Client: A phenylalanine sits on a strand in the middle of the site I am interested in, on a PqqD family protein from Enterococcus.

The target sequence is: MKLNKAISYEKLGNTIYLSSDEGIFLLENEVATYIFDLLTKEQTIKEIKLKVKEKFSHANELTKEGTDLFIENFLTDLSKRSIVC

My starting nanobody is: EVQLVESGGGLVQPGGSLRLSCAASGFTLSDSTIIGWVRRAPGKGEELVAYIYRARGSTWYADSVKGRFTISADISKNTAYLQMNSLRVEDTAVYYCARMVLLGGGGDERPYWGQGTLVTVSS

Folding the sequences together gives this model.
Amino acid sequence: MKLNKAISYEKLGNTIYLSSDEGIFLLENEVATYIFDLLTKEQTIKEIKLKVKEKFSHANELTKEGTDLFIENFLTDLSKRSIVC
Amino acid sequence: EVQLVESGGGLVQPGGSLRLSCAASGFTLSDSTIIGWVRRAPGKGEELVAYIYRARGSTWYADSVKGRFTISADISKNTAYLQMNSLRVEDTAVYYCARMVLLGGGGDERPYWGQGTLVTVSS
Repeated sequence: MKLNKAISYEKLGNTIYLSSDEGIFLLENEVATYIFDLLTKEQTIKEIKLKVKEKFSHANELTKEGTDLFIENFLTDLSKRSIVC
Repeated sequence: EVQLVESGGGLVQPGGSLRLSCAASGFTLSDSTIIGWVRRAPGKGEELVAYIYRARGSTWYADSVKGRFTISADISKNTAYLQMNSLRVEDTAVYYCARMVLLGGGGDERPYWGQGTLVTVSS
């Protein structure tokens, strides 16, 4: 999966602004922003999970299942909104 | 039915001021609501001008308008505002109010656009 070519985006400091056919979105979560940057190239869900865990190793001490669930829910939401394809 | 209705556009000279209003209906503005102003100039794409997110104590402005424009929201009137001062010819555009959606926060809100209000800055 990767960003839909129809998506326009711009970094606004620590926030990402996205414009799509469905509307306007903001992205402020640090993990979510990192996942968004990965999606500028083709990625599998497995690759995204591995890279997030590597990048945020200290932040992952809570649970692996909690991090995986966040990633899955976030990617599902992006797909529902046609932000990724 | 969610609606956003913009008003307050018009013709103004360079250096002048206008105040745009964005009246919301079909939902209630709250501190968690994100309202933005987007403009489209003739022959140009869209530009995010400003947004307000009161729950985060956040306002944001494009560099092109920073120091000249002020976004605000009055929850009691269910209305957002854009105060535009020191207007320039390049501020000429159709201005749209938008309810913006925060991704990754777990919300189910849908984004919405208003129909726009024309601002013309010309001598």

How do they fit together?

Consultant: All the structures and binding effects I describe are computed predictions, not laboratory measurements. Numbering runs sequentially along each chain, without an antibody scheme.

Your phenylalanine is F25. The binder's CDR3 lies along that strand, making backbone hydrogen bonds to target I24 and L26, while its V101, L103 and P111 rest against F25. In CDR2, R56 forms a salt bridge with target E28, and framework E46 hydrogen-bonds to target Y17 and S19. Each mutant is compared with the parent sequence, meaning the best design so far.

Client: What does S30T do? That CDR1 serine has no lasting contact with the target.

Consultant: It is computed to be neutral, so the parent sequence stays. Threonine makes no lasting contact either, and its extra methyl group presumably has nothing to meet.

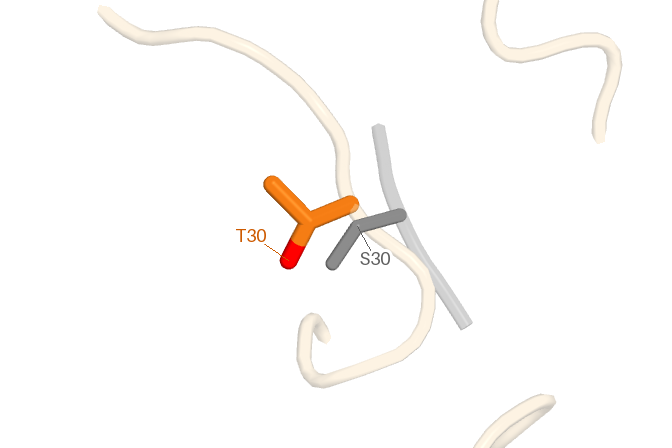
S30T is shown with the old side chain in gray and the new in orange; target residues, blue in these close-ups, are too distant to appear here. Here and below, any dashes link polar atoms that lie close in one sampled model; a bond that most other predictions lack is treated as absent in the text.

Client: How about M100I+P111Y in CDR3? M100 lies against target Y17, I24 and L26, and P111 against G23 and F25.

Consultant: The pair is predicted to weaken binding. Isoleucine keeps I24 and L26 but trades Y17 for F25, while tyrosine touches G23 and I24. Binder Y53 gains contact with target E28, but binder E46 loses its hydrogen bond to Y17. A looser hold on Y17 or the loss of proline's rigidity could be responsible, and this mutant cannot separate them.

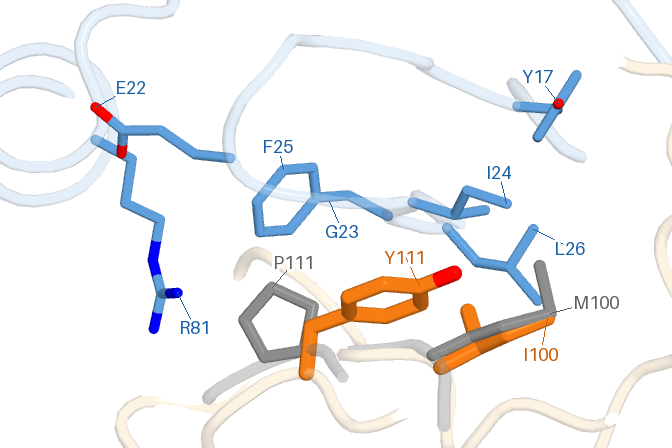
M100I+P111Y is shown with target Y17, E22 through L26, and R81.

Client: And R54Q+V101A? R54 in CDR2 has no steady partner. V101 touches target F25 and bonds through its backbone to I24 and L26.

Consultant: This mutant is computed to be strongly unfavorable. Q54 stays free and alanine keeps the same partners, so the contacts alone do not explain it. Alanine may cover F25 less fully, though removing the arginine could also matter.

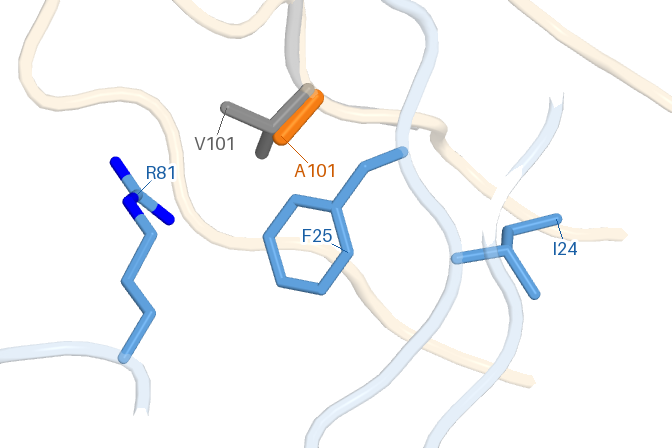
V101A is shown beside target I24, F25 and R81.

Client: What about Y53H+V101F? Y53 in CDR2 only grazes target E28, and V101 sits on the I24 to L26 stretch.

Consultant: Together they are predicted to weaken binding greatly. The nanobody can no longer be placed reliably, so I cannot describe new contacts. A phenyl ring may be too bulky where the backbones pair, but the histidine's share is unknown.

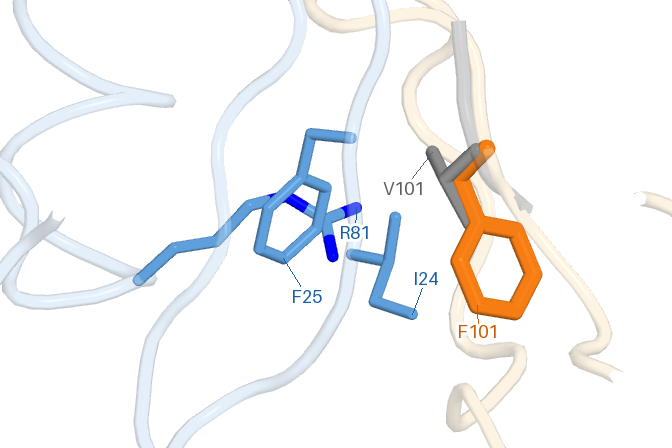
V101F is shown with target I24, F25 and R81.

Client: Suppose both substitutions are in CDR2, as in Y51I+Y53H. Y51 leans on target L26, and Y53 skims E28.

Consultant: Predicted binding is about the same, and neither is kept. I51 hardly reaches L26, H53 has no steady contact, and binder M100 loses target Y17. Meanwhile binder L103 gains target L27 and R81, and binder G107 gains a backbone hydrogen bond to R81. Gains may offset losses, and neither tyrosine looks essential.

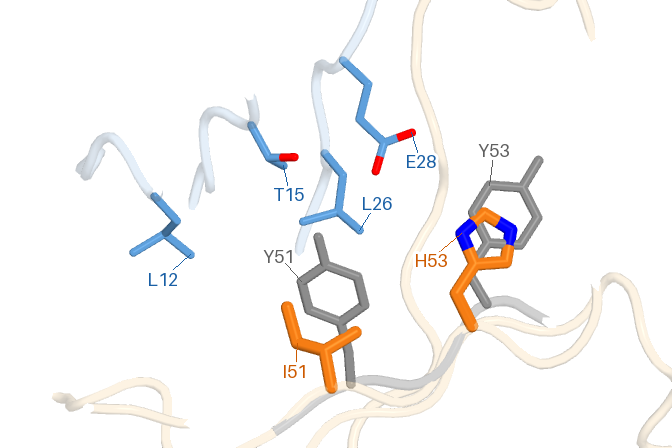
Y51I+Y53H is shown with target L12, T15, L26 and E28.

Client: What happens with G104A? This CDR3 glycine just brushes target F70 and F74.

Consultant: G104A is predicted to strengthen binding, and it enters the parent sequence. Alanine settles against both of these helical phenylalanines. Its methyl group probably fills a small hydrophobic gap, and it may also steady the loop. Binder D108 comes close to the like-charged target D77, evidently without cancelling the benefit.

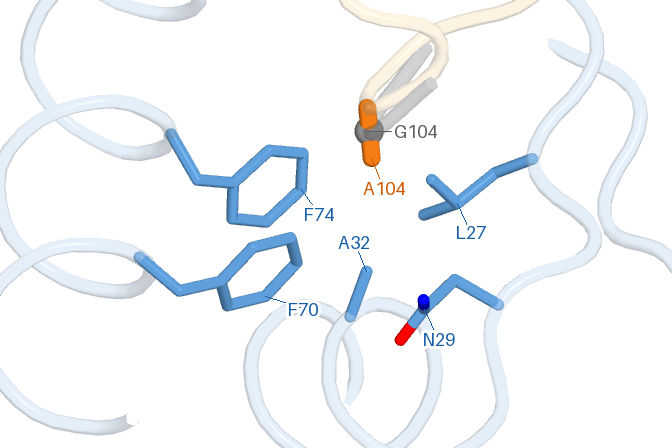
G104A is shown among target L27, N29, A32, F70 and F74.

Client: On that parent, how does V101F+L103V fare? Both old residues touch target F25 and pair with the strand's backbone, and L103 also reaches L78 and I83.

Consultant: It is computed to be highly unfavorable, with no trustworthy bound arrangement. Crowding at 101 and a shorter reach at 103 are both plausible, but their effects are mixed here.

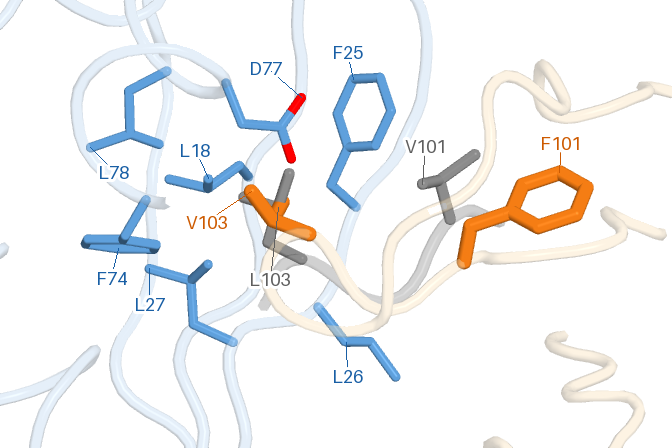
V101F+L103V is shown with target L18, F25, L26, L27, F74, D77 and L78.

Client: And M100V+L103I? In this parent, M100 contacts target I24 and L26, while L103 nestles among F25, L78 and I83.

Consultant: These substitutions are predicted to weaken binding. V100 adds F25. I103 keeps its backbone bond and gains L27 and F74, but gives up I83. Binder A104 loses target F70, although binder G107 bonds to R81 and D108 moves away from target D77. Both new side chains branch close to the backbone, which may shift how the loop sits.

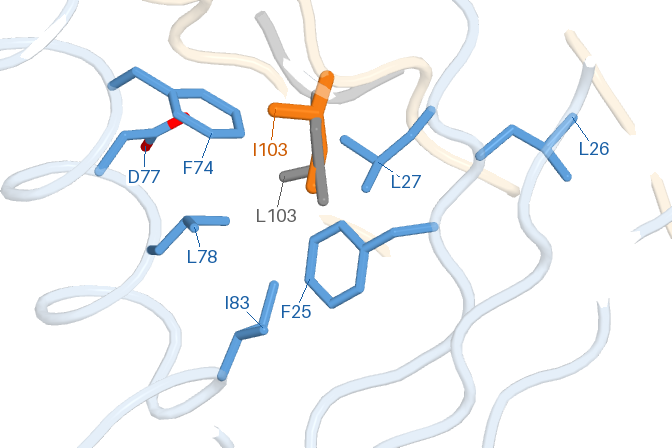
L103I is shown with target F25, L26, L27, F74, D77, L78 and I83.

Client: What does V101F do alone, replacing the valine that lies on target F25?

Consultant: By itself it is computed to be strongly unfavorable, again leaving no dependable placement. It could therefore account for both earlier mutants that contain it, without proving their other substitutions harmless. I infer that there is too little room for a ring beside the paired backbones.

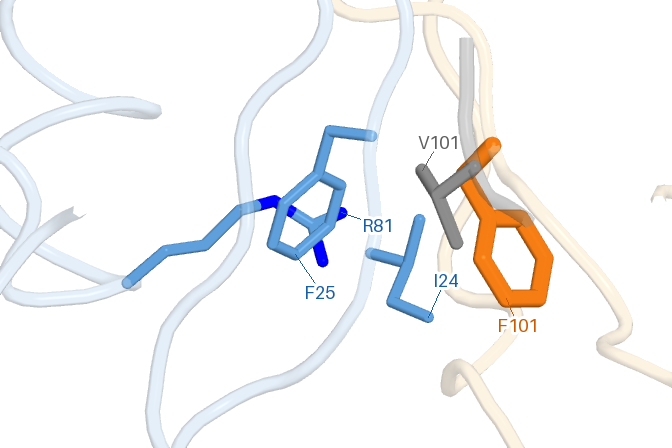
V101F is shown next to target I24, F25 and R81.

Client: Consider L103F+G107A. L103 meets target F25, L78 and I83, and G107, also in CDR3, makes only glancing contact with R81.

Consultant: That combination is predicted to weaken binding sharply, and the complex is too uncertain to read contacts from. Phenylalanine may overfill the space between the target's strand and helix, though I cannot exclude an effect of G107A.

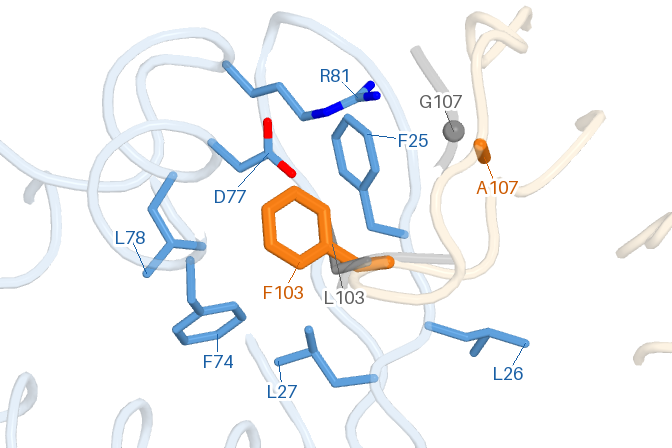
L103F+G107A is shown with target F25, L26, L27, F74, D77, L78 and R81.

Client: What about V101M, putting a flexible chain where valine meets target F25 and pairs with I24 and L26?

Consultant: Methionine is computed to be very unfavorable. It retains the backbone bonds and F25, and extends to target R81. However, binder E109 loses its backbone hydrogen bond to R81, and binder L103 loses L78. Separation of binder D108 from target D77 does not make up for it. As with phenylalanine, extra size probably disturbs the surrounding fit.

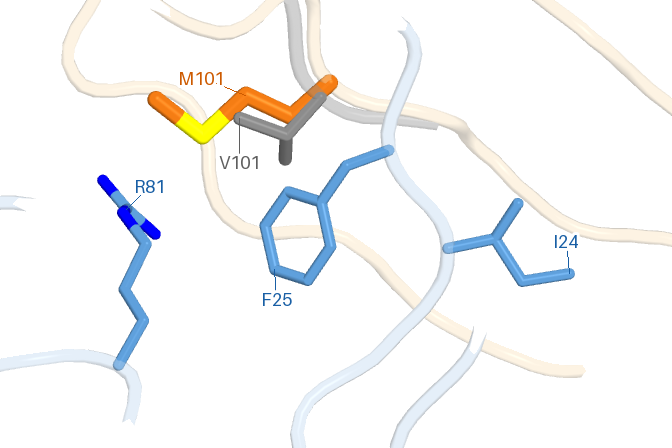
V101M is shown with target I24, F25 and R81.

Client: How does G107Y compare, given that the glycine scarcely reaches target R81?

Consultant: It is predicted to leave binding essentially unchanged, so the parent sequence stands. Tyrosine also only grazes R81, and a new salt bridge between binder D108 and R81 brings no clear benefit. The position seems to have room for bulk without making use of it.

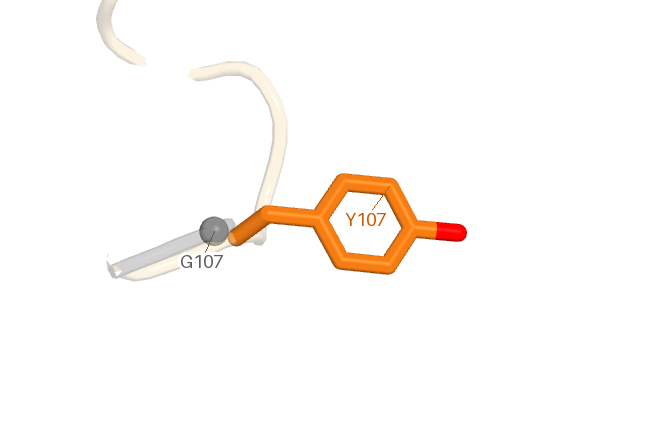
G107Y is shown with no target residue near enough to be drawn.

Client: And A98V+Y112I, at the ends of CDR3? A98 touches target I24, and Y112 brushes E22.

Consultant: The computed effect is neutral, and the pair is not carried forward. Neither new residue holds a steady target contact, and binder D108 is no longer close to target D77. The old contacts probably contribute little.

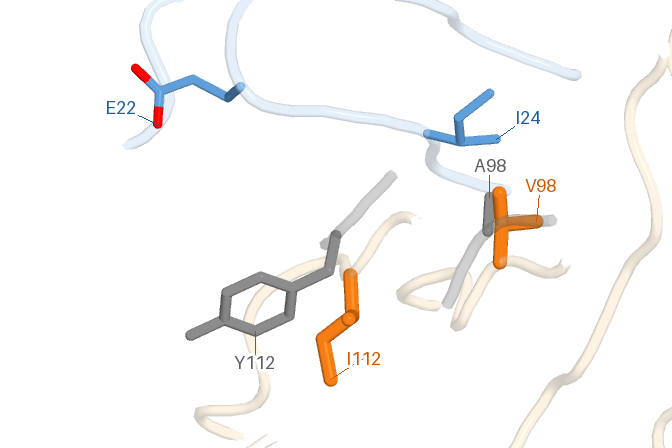
A98V+Y112I is shown with target E22 and I24.

Client: What of S58K+G107S? S58 in CDR2 has no regular partner, and G107 is at the fringe of target R81.

Consultant: This mutant is predicted to strengthen binding and becomes the parent sequence, with G104A retained. K58 forms a salt bridge with target E28, and S107 makes a backbone hydrogen bond to R81. More positive charge beside the acidic E28 makes chemical sense, as does a better anchored loop, but either could supply the gain.

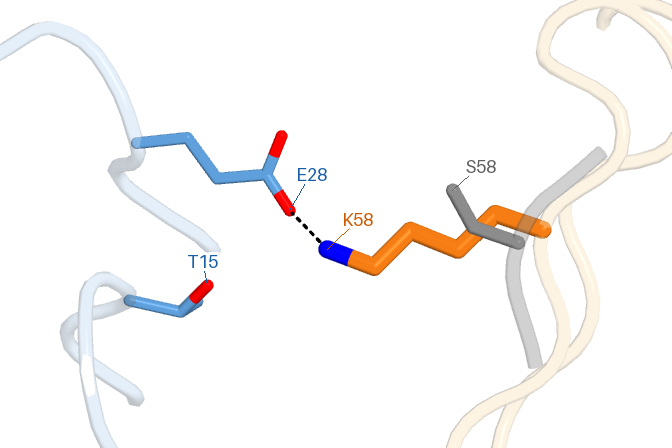
S58K is shown with target T15 and E28.

Client: What does L103I do alone on this parent? The leucine still contacts target F25, L78 and I83, with a backbone bond to L26.

Consultant: It is computed to be unfavorable, so leucine stays. Isoleucine again keeps the backbone bond and exchanges I83 for L27 and F74, while binder A104 loses F74. In both mutants containing I103, A104 loses an aromatic partner, which suggests that isoleucine's shape interferes with its neighbor's packing. Touching more residues need not mean fitting better.

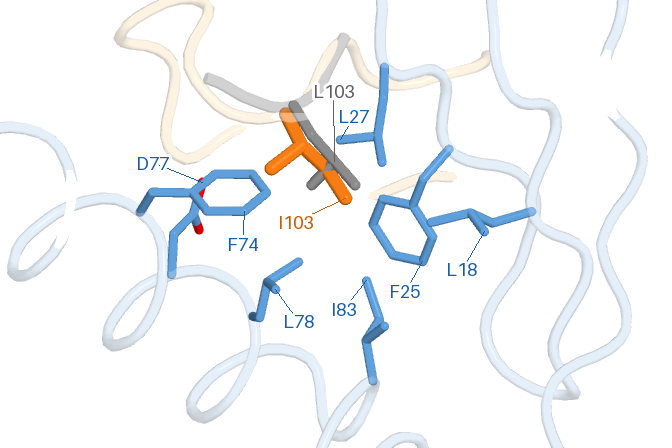
L103I is shown among target L18, F25, L27, F74, D77, L78 and I83.

Client: How about G105T+E109D in CDR3? G105 has no persistent contact, and E109 makes a backbone hydrogen bond to target R81.

Consultant: The pair is computed to be favorable, and both join the parent sequence. T105 still has no steady partner, D109 keeps the bond, and binder L103 gains contact with R81. The contacts explain little here. Replacing a flexible glycine or shortening the acidic side chain might help the loop settle, but neither substitution is isolated.

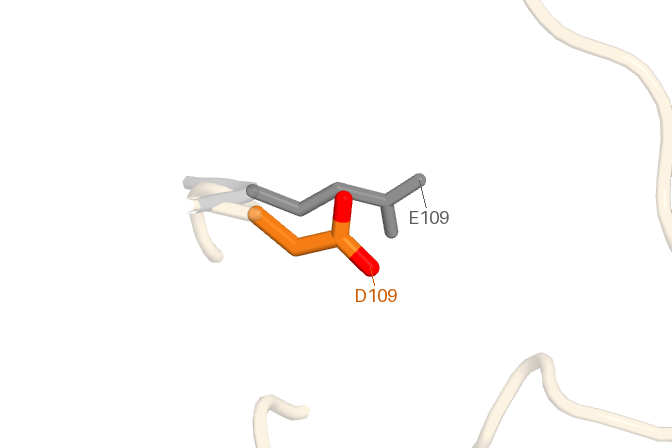
E109D is shown with no target residue close enough to appear.

Client: Which design is best overall?

Consultant: The one carrying S58K+G104A+G105T+G107S+E109D. Together these are predicted to strengthen binding greatly over the start, and the interface is modelled with confidence.

Its sequence is: EVQLVESGGGLVQPGGSLRLSCAASGFTLSDSTIIGWVRRAPGKGEELVAYIYRARGKTWYADSVKGRFTISADISKNTAYLQMNSLRVEDTAVYYCARMVLLATGSDDRPYWGQGTLVTVSS

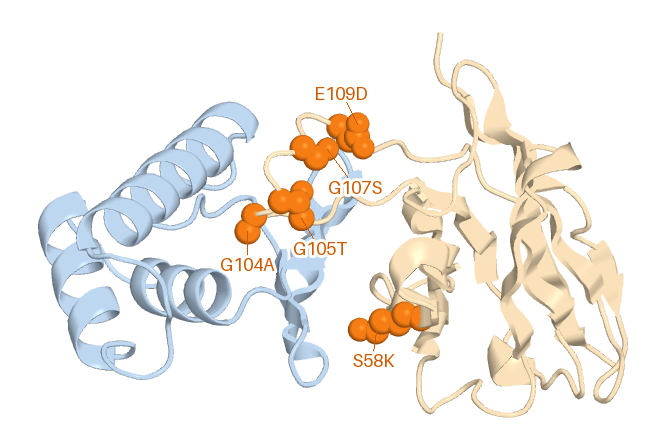
The whole final complex is shown with the target in pale blue, the binder in pale orange and the side chains that differ from the start as orange spheres.

Client: So what does this target want from a binder?

Consultant: The predictions favor a CDR3 that pairs its backbone with target I24 and L26 and surrounds F25 with closely fitting hydrophobic side chains. That means valine at binder position 101 and leucine at 103, followed by alanine at 104 against target F70 and F74. They also favor keeping M100 and P111, though that evidence comes only from combined substitutions.

Around this core, the favored design places positive R56 and K58 beside target E28, makes backbone hydrogen bonds from S107 and D109 to target R81, and carries T105 in the loop. Its framework contributes too, with E46 bonding to target Y17 and S19, L48 on Y17, and W113 on G23 and I24.

The predictions argue against phenylalanine or methionine at 101 and isoleucine at 103. Alanine at 101 and valine or phenylalanine at 103 are also suspect, although each appears only alongside another substitution. The substitutions at binder positions 30, 51, 53, 98 and 112 offer no computed gain.